The target is a dinitrogenase iron-molybdenum cofactor biosynthesis domain-containing protein.

Target sequence, possibly a single domain: MKVAISSTGEKVTDNVSEVFARCPYFVVAEIENEKIQTTEIIENKIANQLGQAGISAAQLMAEKDVKAVITKNVGPRALDVLNQFQIGVYTGEGGVEKVLQEFIDGKLKRIN

Starting antibody Fv, with each chain numbered sequentially: VH: EVTLKESGPALVKPTQTLTLTCTFSGFSLSTIGTIDGWIRQPPGKALEWLANIFWLNIKVYNPSLKNRLTISKDTSKNQVVLTMTNMDPVDTATYYCARDDVELHVVWGQGTMVTVSS VL: DIQMTQSPSSLSASVGDRVTITCLASEDINGDLAWYQQKPGKAPKLLIYAADKLQSGVPSRFSGSGSGTDYTLTISSLQPEDFATYYCQQLFKPSQTFGGGTKVEIK

Backbone model:
Amino acid sequence: MKVAISSTGEKVTDNVSEVFARCPYFVVAEIENEKIQTTEIIENKIANQLGQAGISAAQLMAEKDVKAVITKNVGPRALDVLNQFQIGVYTGEGGVEKVLQEFIDGKLKRIN
Amino acid sequence: EVTLKESGPALVKPTQTLTLTCTFSGFSLSTIGTIDGWIRQPPGKALEWLANIFWLNIKVYNPSLKNRLTISKDTSKNQVVLTMTNMDPVDTATYYCARDDVELHVVWGQGTMVTVSS
Amino acid sequence: DIQMTQSPSSLSASVGDRVTITCLASEDINGDLAWYQQKPGKAPKLLIYAADKLQSGVPSRFSGSGSGTDYTLTISSLQPEDFATYYCQQLFKPSQTFGGGTKVEIK
């Protein structure tokens, strides 16, 4: 399954971003058998969109076939669209690699 | 470059349904991060936003008009379509289509004048 | 819905004048505000996005400022081609409302 993490930077050693829709980067991890298979770094161009970033960012997750999102905060419009695409939303903070492992271990709180 | 062109009837009778088409040149409707929409402007009055459609077909409508509006895409014709039911003389306006693009920002069509009259 | 109160509704000015136009939002829109210029018979043209960012190709005499609910468009030295109607638009909520417009006329 694919999991996206809102990130402050390009590296898995960077932190989970304070925001979902306008975060600088998304780290997308493919997880299979409780192991990280691959990671893709997406520069988030939606961060510069005039408006509607929440709806657009949620659609970007669906376009990338993401099944779960890890972020520190998420706005209500983004959450509504993520729900419509049946994408799970989990809260996490700290290092991207750390929260990804916490997700695999079932330790993150799901908020939808 | 991207161009947008509105097409539809110049004259509509009260109670009829208006169908407007926005045809895109130079862009695909499937481009990630695009929002396409419609705005109208009655003669001498302010702009009024009508509806948006996102590249994955999320649709948003002006709440005061939502029961009268339908927005859709036809990707095979590279078109965005607005349907507005039960037209009234107060709906006489210039209708614009517009695209919000993550790189180009907003691009507007020329507009098309629609008069609603007996 | 977010109401956008734009003022003044019209103003008269001379070439070279400094012009300011204000937009008040009924709630915090977090800087998700655009300014447009519209000339008679033409589509609106984007001037400013994200409250204070100048669109490519727009003259530097145009500037935007503000935060929260209070936003301002400034033209530092009005030119003959700047006589037009100006609109703000909030893009914070999906129901992207416009202000009522400000007509800038020759004095």

Every structure here is modelled, and every statement about binding is a prediction from those models rather than a measurement.

Design 1 applies VH F54T + VL P94I to the starting antibody, which serves as the reference. VH F54, in CDR-H2, lies against target Q52, I55 and Q59, while VL P94, in CDR-L3, meets target Q52 and R77. The variant is expected to be a much weaker binder and is dropped. It has no reliable bound model. Threonine probably cannot cover the surface that the phenyl ring does, although either swap could be responsible.

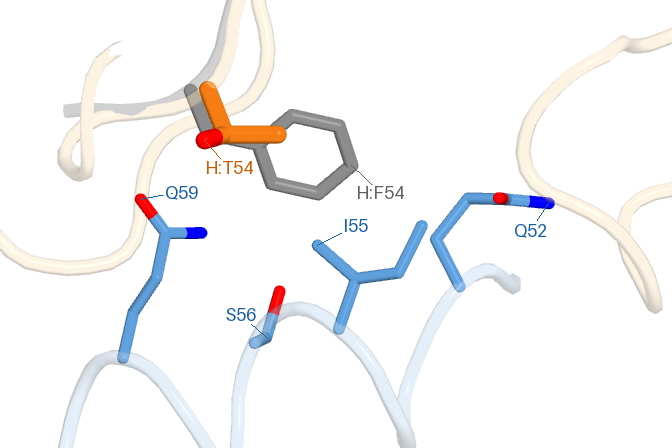
VH F54T overlaid on the reference pose, with the old side chain gray, the new one orange, and target Q52, I55, S56 and Q59 blue. Here and below, any dashes link polar atoms that lie close in one sampled model; the text follows the consensus of the predictions, so the two can differ.

Design 2 makes the CDR-L3 swap VL K93R, at a lysine whose backbone hydrogen-bonds to target Q52. Predicted binding is essentially unchanged, so the reference stands. Arginine keeps the bond, and elsewhere VH L56 loses contact with target F85. A main-chain interaction is plausibly indifferent to the exchange of one long, basic side chain for another.

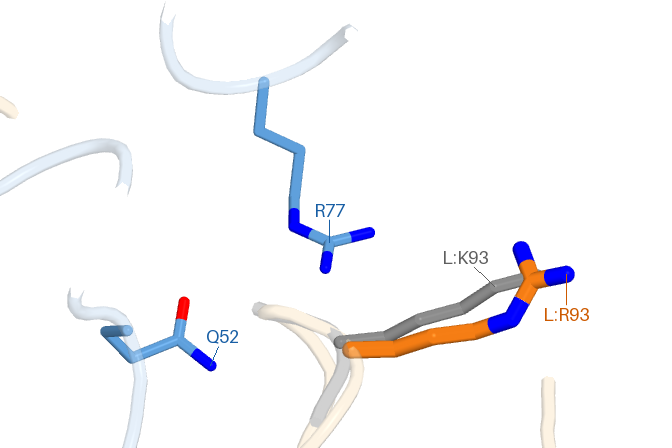
VL K93R beside target Q52 and R77.

Design 3 carries VH V102P in CDR-H3, where the valine rests against target K45 and Q49. It is expected to bind about as well as the reference and is not adopted. Proline retains target K45 but not Q49, neighboring VH E103 adds packing against target K45, and VH L56 parts from target F85. These small gains and losses may offset one another.

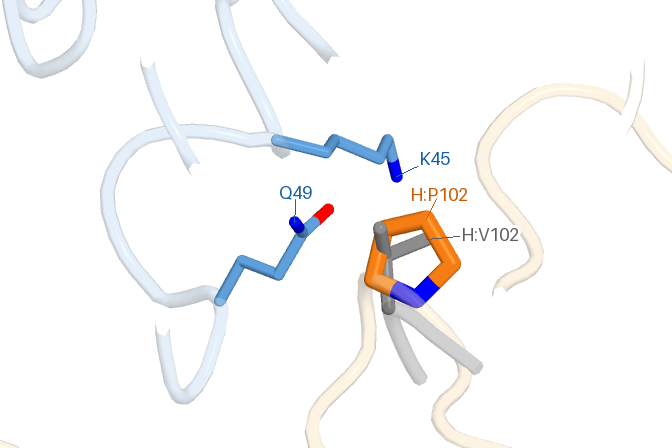
VH V102P with target K45 and Q49.

Design 4 combines VH F54S + VH I58L in CDR-H2. The phenylalanine covers target Q52, I55 and Q59, and the isoleucine reaches target I55, Q59, V81 and F85, a largely nonpolar patch on the helices. A far weaker binder is expected, and neither swap is kept. The antibody cannot be placed with confidence. A small, polar serine may leave target I55 poorly covered, but this design cannot separate that effect from the leucine's.

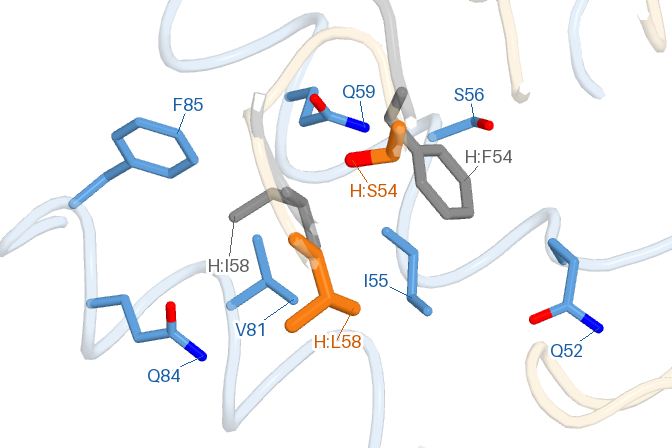
VH F54S + VH I58L overlaid on the reference pose, near target Q52, I55, Q59, V81 and F85.

Design 5 has VH I58L alone, replacing the isoleucine that contacts target I55, Q59, V81 and F85. It is expected to be a weaker binder, so isoleucine stays. Leucine only grazes target I55 and Q59, and VH L56 loses target F85. A new hydrogen bond from VH H105 to the target N48 backbone and contact between VL F92 and target R77 do not compensate. Moving the side-chain branch from the beta to the gamma carbon likely spoils the fit, despite similar size and hydrophobicity.

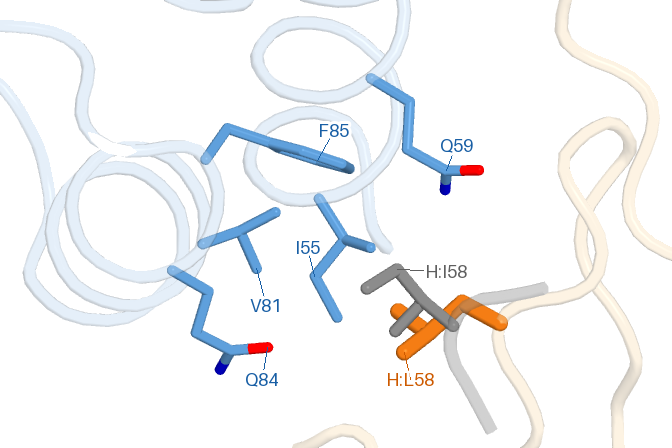
VH I58L among target I55, Q59, V81, Q84 and F85.

Design 6 introduces VH L56N + VH D100T. VH L56, in CDR-H2, contacts target Q59 and F85 and forms a backbone hydrogen bond to that glutamine; VH D100, in CDR-H3, sits against target L50. The pair is expected to give a much weaker binder and is set aside. No dependable complex emerges. Lost nonpolar contact at VH 56 or altered shape and charge beside target L50 could each contribute.

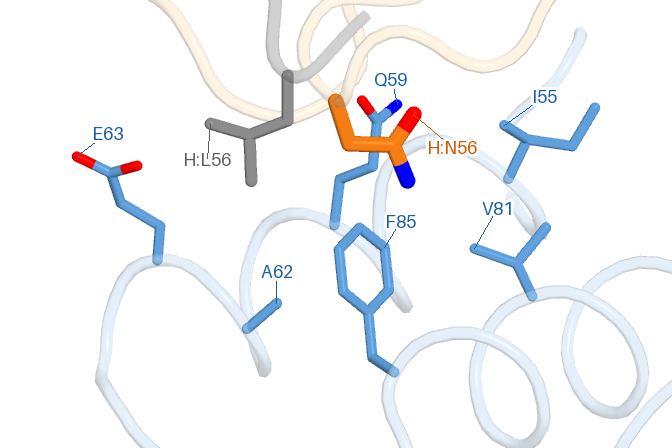
VH L56N overlaid on the reference pose, near target Q59, A62, E63 and F85.

Design 7 makes the swap VH V60I, at a CDR-H2 valine that only brushes target I55. Expected binding is comparable to that of the reference, which is retained. Isoleucine skims target Q52 and I55, while the contact between VH L56 and target F85 disappears. The position seems too peripheral for an extra carbon to bury much useful surface.

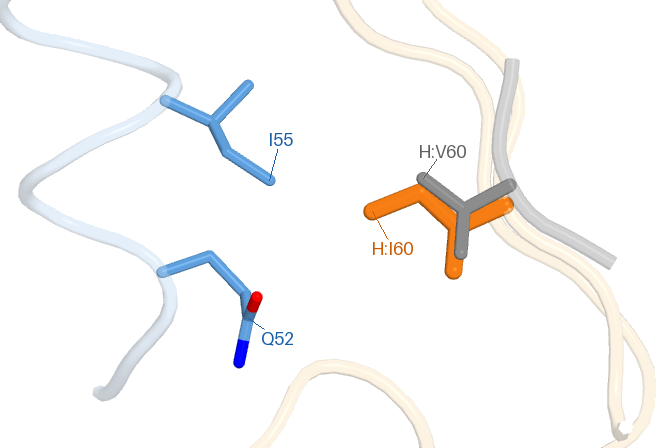
VH V60I next to target Q52 and I55.

Design 8 pairs VH I35T + VH W55Y. In the reference, VH I35 of CDR-H1 touches target Q49 and Q52, and VH W55 of CDR-H2 lies along target S56 and Q59. This design is expected to be a weaker binder and is not carried forward. Threonine makes only glancing contact with target Q49 and S56, and tyrosine instead contacts and hydrogen-bonds to target E63. VH I32 gains target L60 and VH D100 bonds to the target G51 backbone, but VH F54 loses target Q59. The new polar bonds may not repay the reduced packing around the glutamines; each swap's share is unresolved.

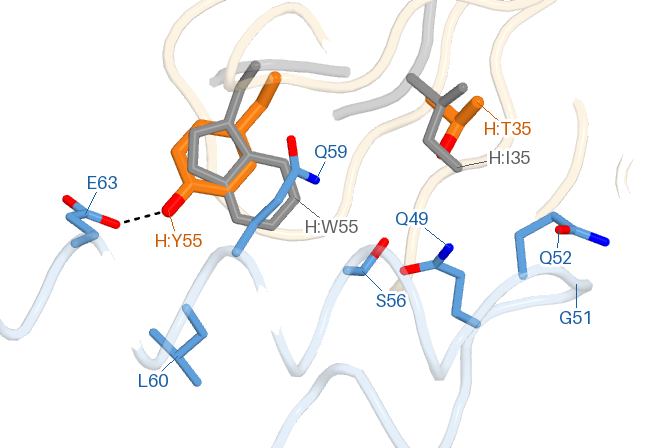
VH I35T + VH W55Y with target Q49, Q52, S56, Q59 and E63.

Design 9 contains VH F54A + VH I58L, changing the ring over target Q52, I55 and Q59 and the isoleucine that extends to target V81 and F85. The expectation is a far weaker binder, and the reference is unaltered. The new contacts cannot be assigned reliably. Since VH I58L alone costs less, the further loss with alanine or serine points to a need for bulk at VH 54, at least alongside that leucine.

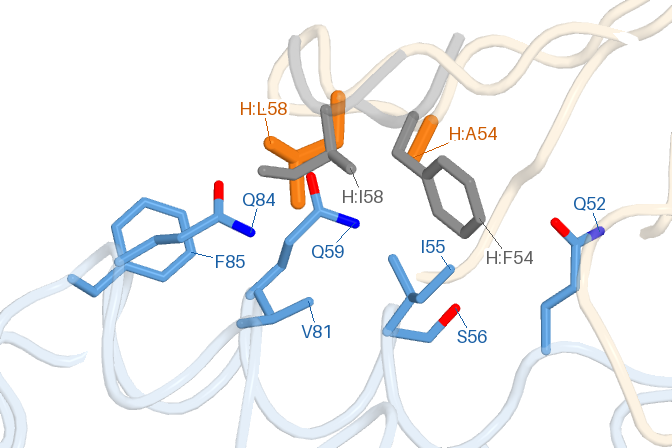
VH F54A + VH I58L facing target Q52, I55, Q59, V81 and F85.

Design 10 makes the swap VH I58V, again at the isoleucine against target I55, Q59, V81 and F85. It is expected to be a stronger binder and becomes the reference. Valine holds target I55, Q59 and F85, while target Q52 gains a hydrogen bond from VH N52 and packing from VL Q96. Unlike leucine, valine preserves the beta branch. Its smaller size may let the antibody settle more closely around target Q52.

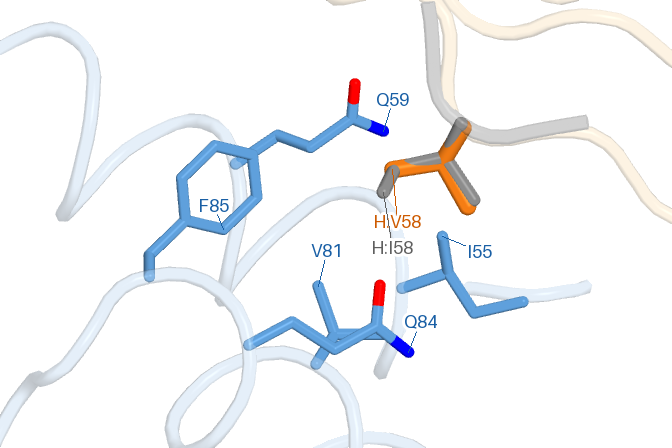
VH I58V among target I55, Q59, V81, Q84 and F85.

Design 11 adds VH L56W to this reference, in which the leucine leans on target Q59 and bonds to it through the backbone. The result is expected to be a much weaker binder, and leucine is retained. Modelling yields no trustworthy arrangement of the partners. The large indole may crowd the target helix and pull the CDR-H2 backbone away from its hydrogen bond.

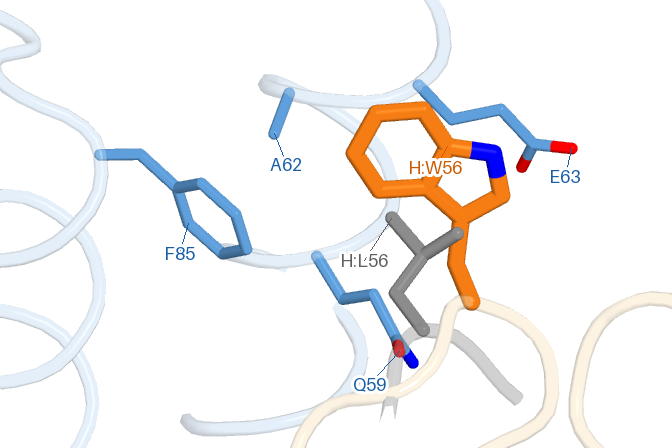
VH L56W near target Q59, A62, E63 and F85.

Design 12 carries VH I32L, at a CDR-H1 isoleucine that contacts target E63. A weaker binder is expected, so the swap is discarded. Leucine lies against target L60 instead, and VH I35 loses target Q49. Although pairing two leucines looks chemically favorable, the changed branching may shift the loop at its neighbor's expense.

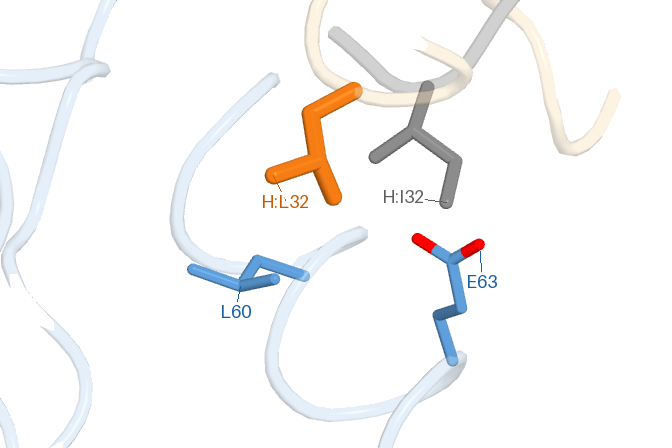
VH I32L beside target L60 and E63.

Design 13 introduces VH V106A in CDR-H3, where the valine has only marginal contact with target L50. The variant is expected to be a weaker binder and is not kept. Alanine is similarly marginal, VH H105 gains contact with target L50, and the hydrogen bond from VH N52 to target Q52 is lost. The residue's own contacts do not explain the result; valine may help support the surrounding loops.

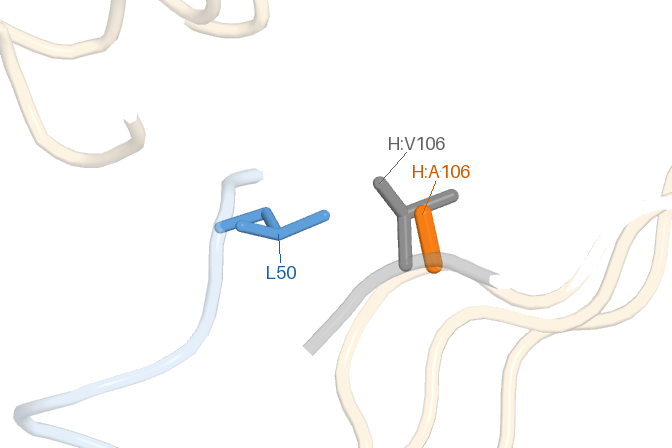
VH V106A with target L50.

Design 14 makes the CDR-L3 swap VL L91Y, at a leucine set against target loop residues L50 and G51. It is expected to yield a weaker binder, leaving the reference in place. Tyrosine keeps target L50 and forms a backbone hydrogen bond to target Q52, but gives up target G51. Target Q52 also loses its interactions with VH N52 and VL Q96. The larger ring probably disturbs how the two chains meet around this loop.

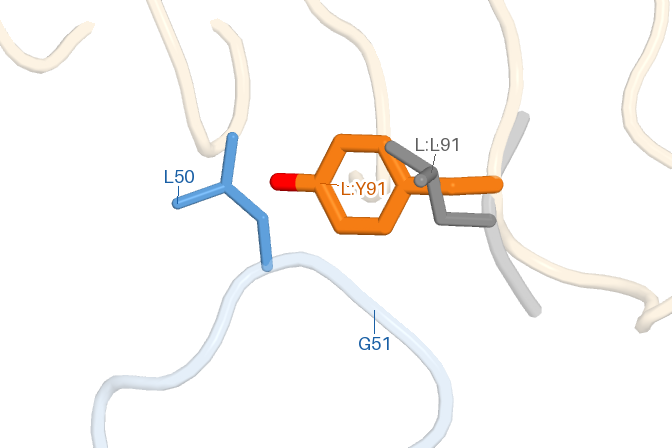
VL L91Y next to target L50 and G51.

Design 15 has VH L56N alone, replacing the leucine that contacts target Q59 and hydrogen-bonds to it through the main chain. It is expected to be a far weaker binder and is rejected. No bound geometry is well supported. This swap could therefore account for design 6 without VH D100T, although the references differ. With both polar asparagine and bulky tryptophan disfavored, the site appears to need a moderately sized nonpolar side chain.

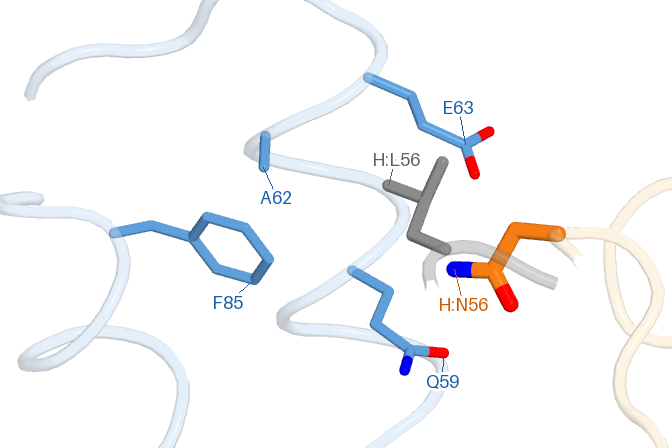
VH L56N near target Q59, A62, E63 and F85.

Design 16 carries VH W55L. In the current reference, the tryptophan spans target S56, Q59 and L60 and hydrogen-bonds to target E63. A much weaker binder is expected, and tryptophan stays. The model is too uncertain to show what leucine touches. Leucine has neither a broad aromatic face nor a side-chain hydrogen-bond donor. Tyrosine has both, which may explain the milder loss in design 8, though that design differs at other positions.

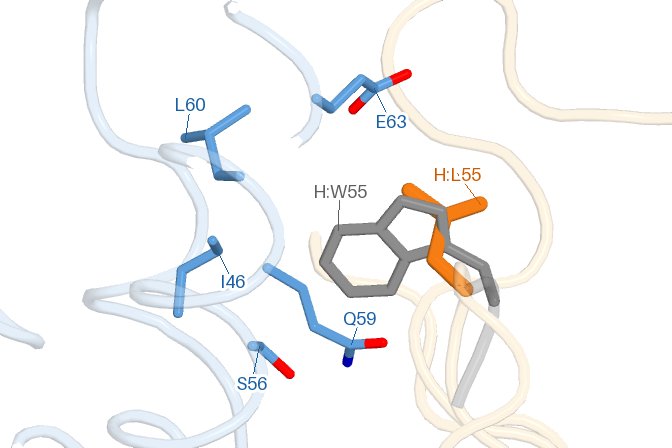
VH W55L with target I46, S56, Q59, L60 and E63.

Design 17 combines VL K93S + VL P94T in CDR-L3. In this reference the lysine has no persistent target contact, and the proline rests on target R77. The design is expected to be a stronger binder and becomes the reference. Serine likewise has no stable partner, and threonine only brushes target R77. VH D100 loses target L50, and the salt bridge between VL D32 and target R22 disappears. The contacts thus do not explain the gain. Removing a positive charge near target R77 or relaxing the proline's backbone constraint might help, but neither swap is tested alone.

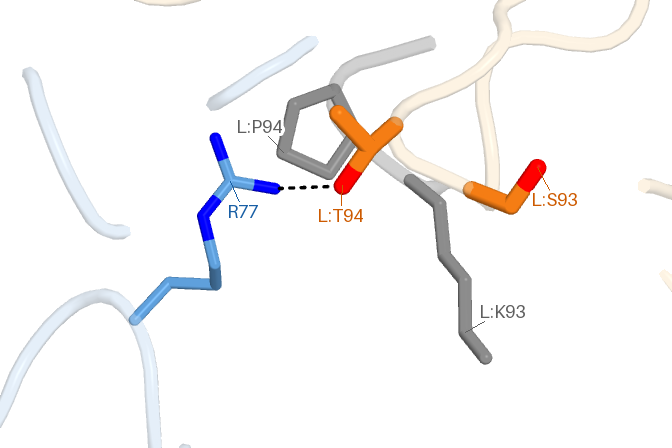
VL K93S + VL P94T beside target R77.

The best design overall is design 17, which carries VH I58V + VL K93S + VL P94T. It is expected to be a much stronger binder than the starting antibody, and its interface is modelled with confidence.

Its sequence is: VH: EVTLKESGPALVKPTQTLTLTCTFSGFSLSTIGTIDGWIRQPPGKALEWLANIFWLNVKVYNPSLKNRLTISKDTSKNQVVLTMTNMDPVDTATYYCARDDVELHVVWGQGTMVTVSS VL: DIQMTQSPSSLSASVGDRVTITCLASEDINGDLAWYQQKPGKAPKLLIYAADKLQSGVPSRFSGSGSGTDYTLTISSLQPEDFATYYCQQLFSTSQTFGGGTKVEIK

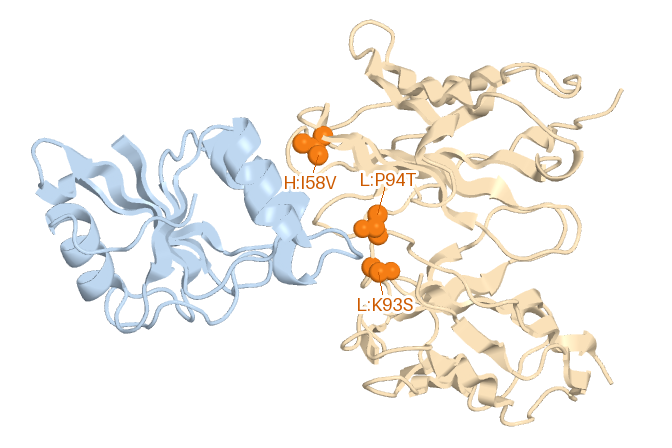
The whole final complex, with the target pale blue, the binder pale orange, and the side chains changed by VH I58V + VL K93S + VL P94T as orange spheres.

For this target, the predictions favor a binder whose CDR-H2 closely fits the helical surface formed by target I55, S56, Q59, V81 and F85. The preferred side chains are large aromatics at VH 54 and VH 55, leucine at VH 56 with its backbone bonded to target Q59, and a compact, beta-branched valine at VH 58.

Around that core, the favored model holds target Q52 with VH N52, VH F54 and VL Q96, and covers target L50 with the nonpolar VL L46 and VL L91. VH I32 and VH I35 meet target E63 and Q49, respectively, and the acidic VH E103 pairs with target K45. Serine and threonine are favored together at VL 93 and VL 94, whereas isoleucine at VH 60 and proline at VH 102 make little difference.

The predictions argue against shrinking the CDR-H2 aromatics, placing a polar or very large residue at VH 56, enlarging VL L91 to tyrosine, or trimming VH V106. Even isoleucine-to-leucine swaps are disfavored at VH 32 and VH 58, so side-chain shape appears to matter as well as hydrophobicity. A new hydrogen bond is not expected to help when it comes at the cost of the existing fit around target Q52 and Q59.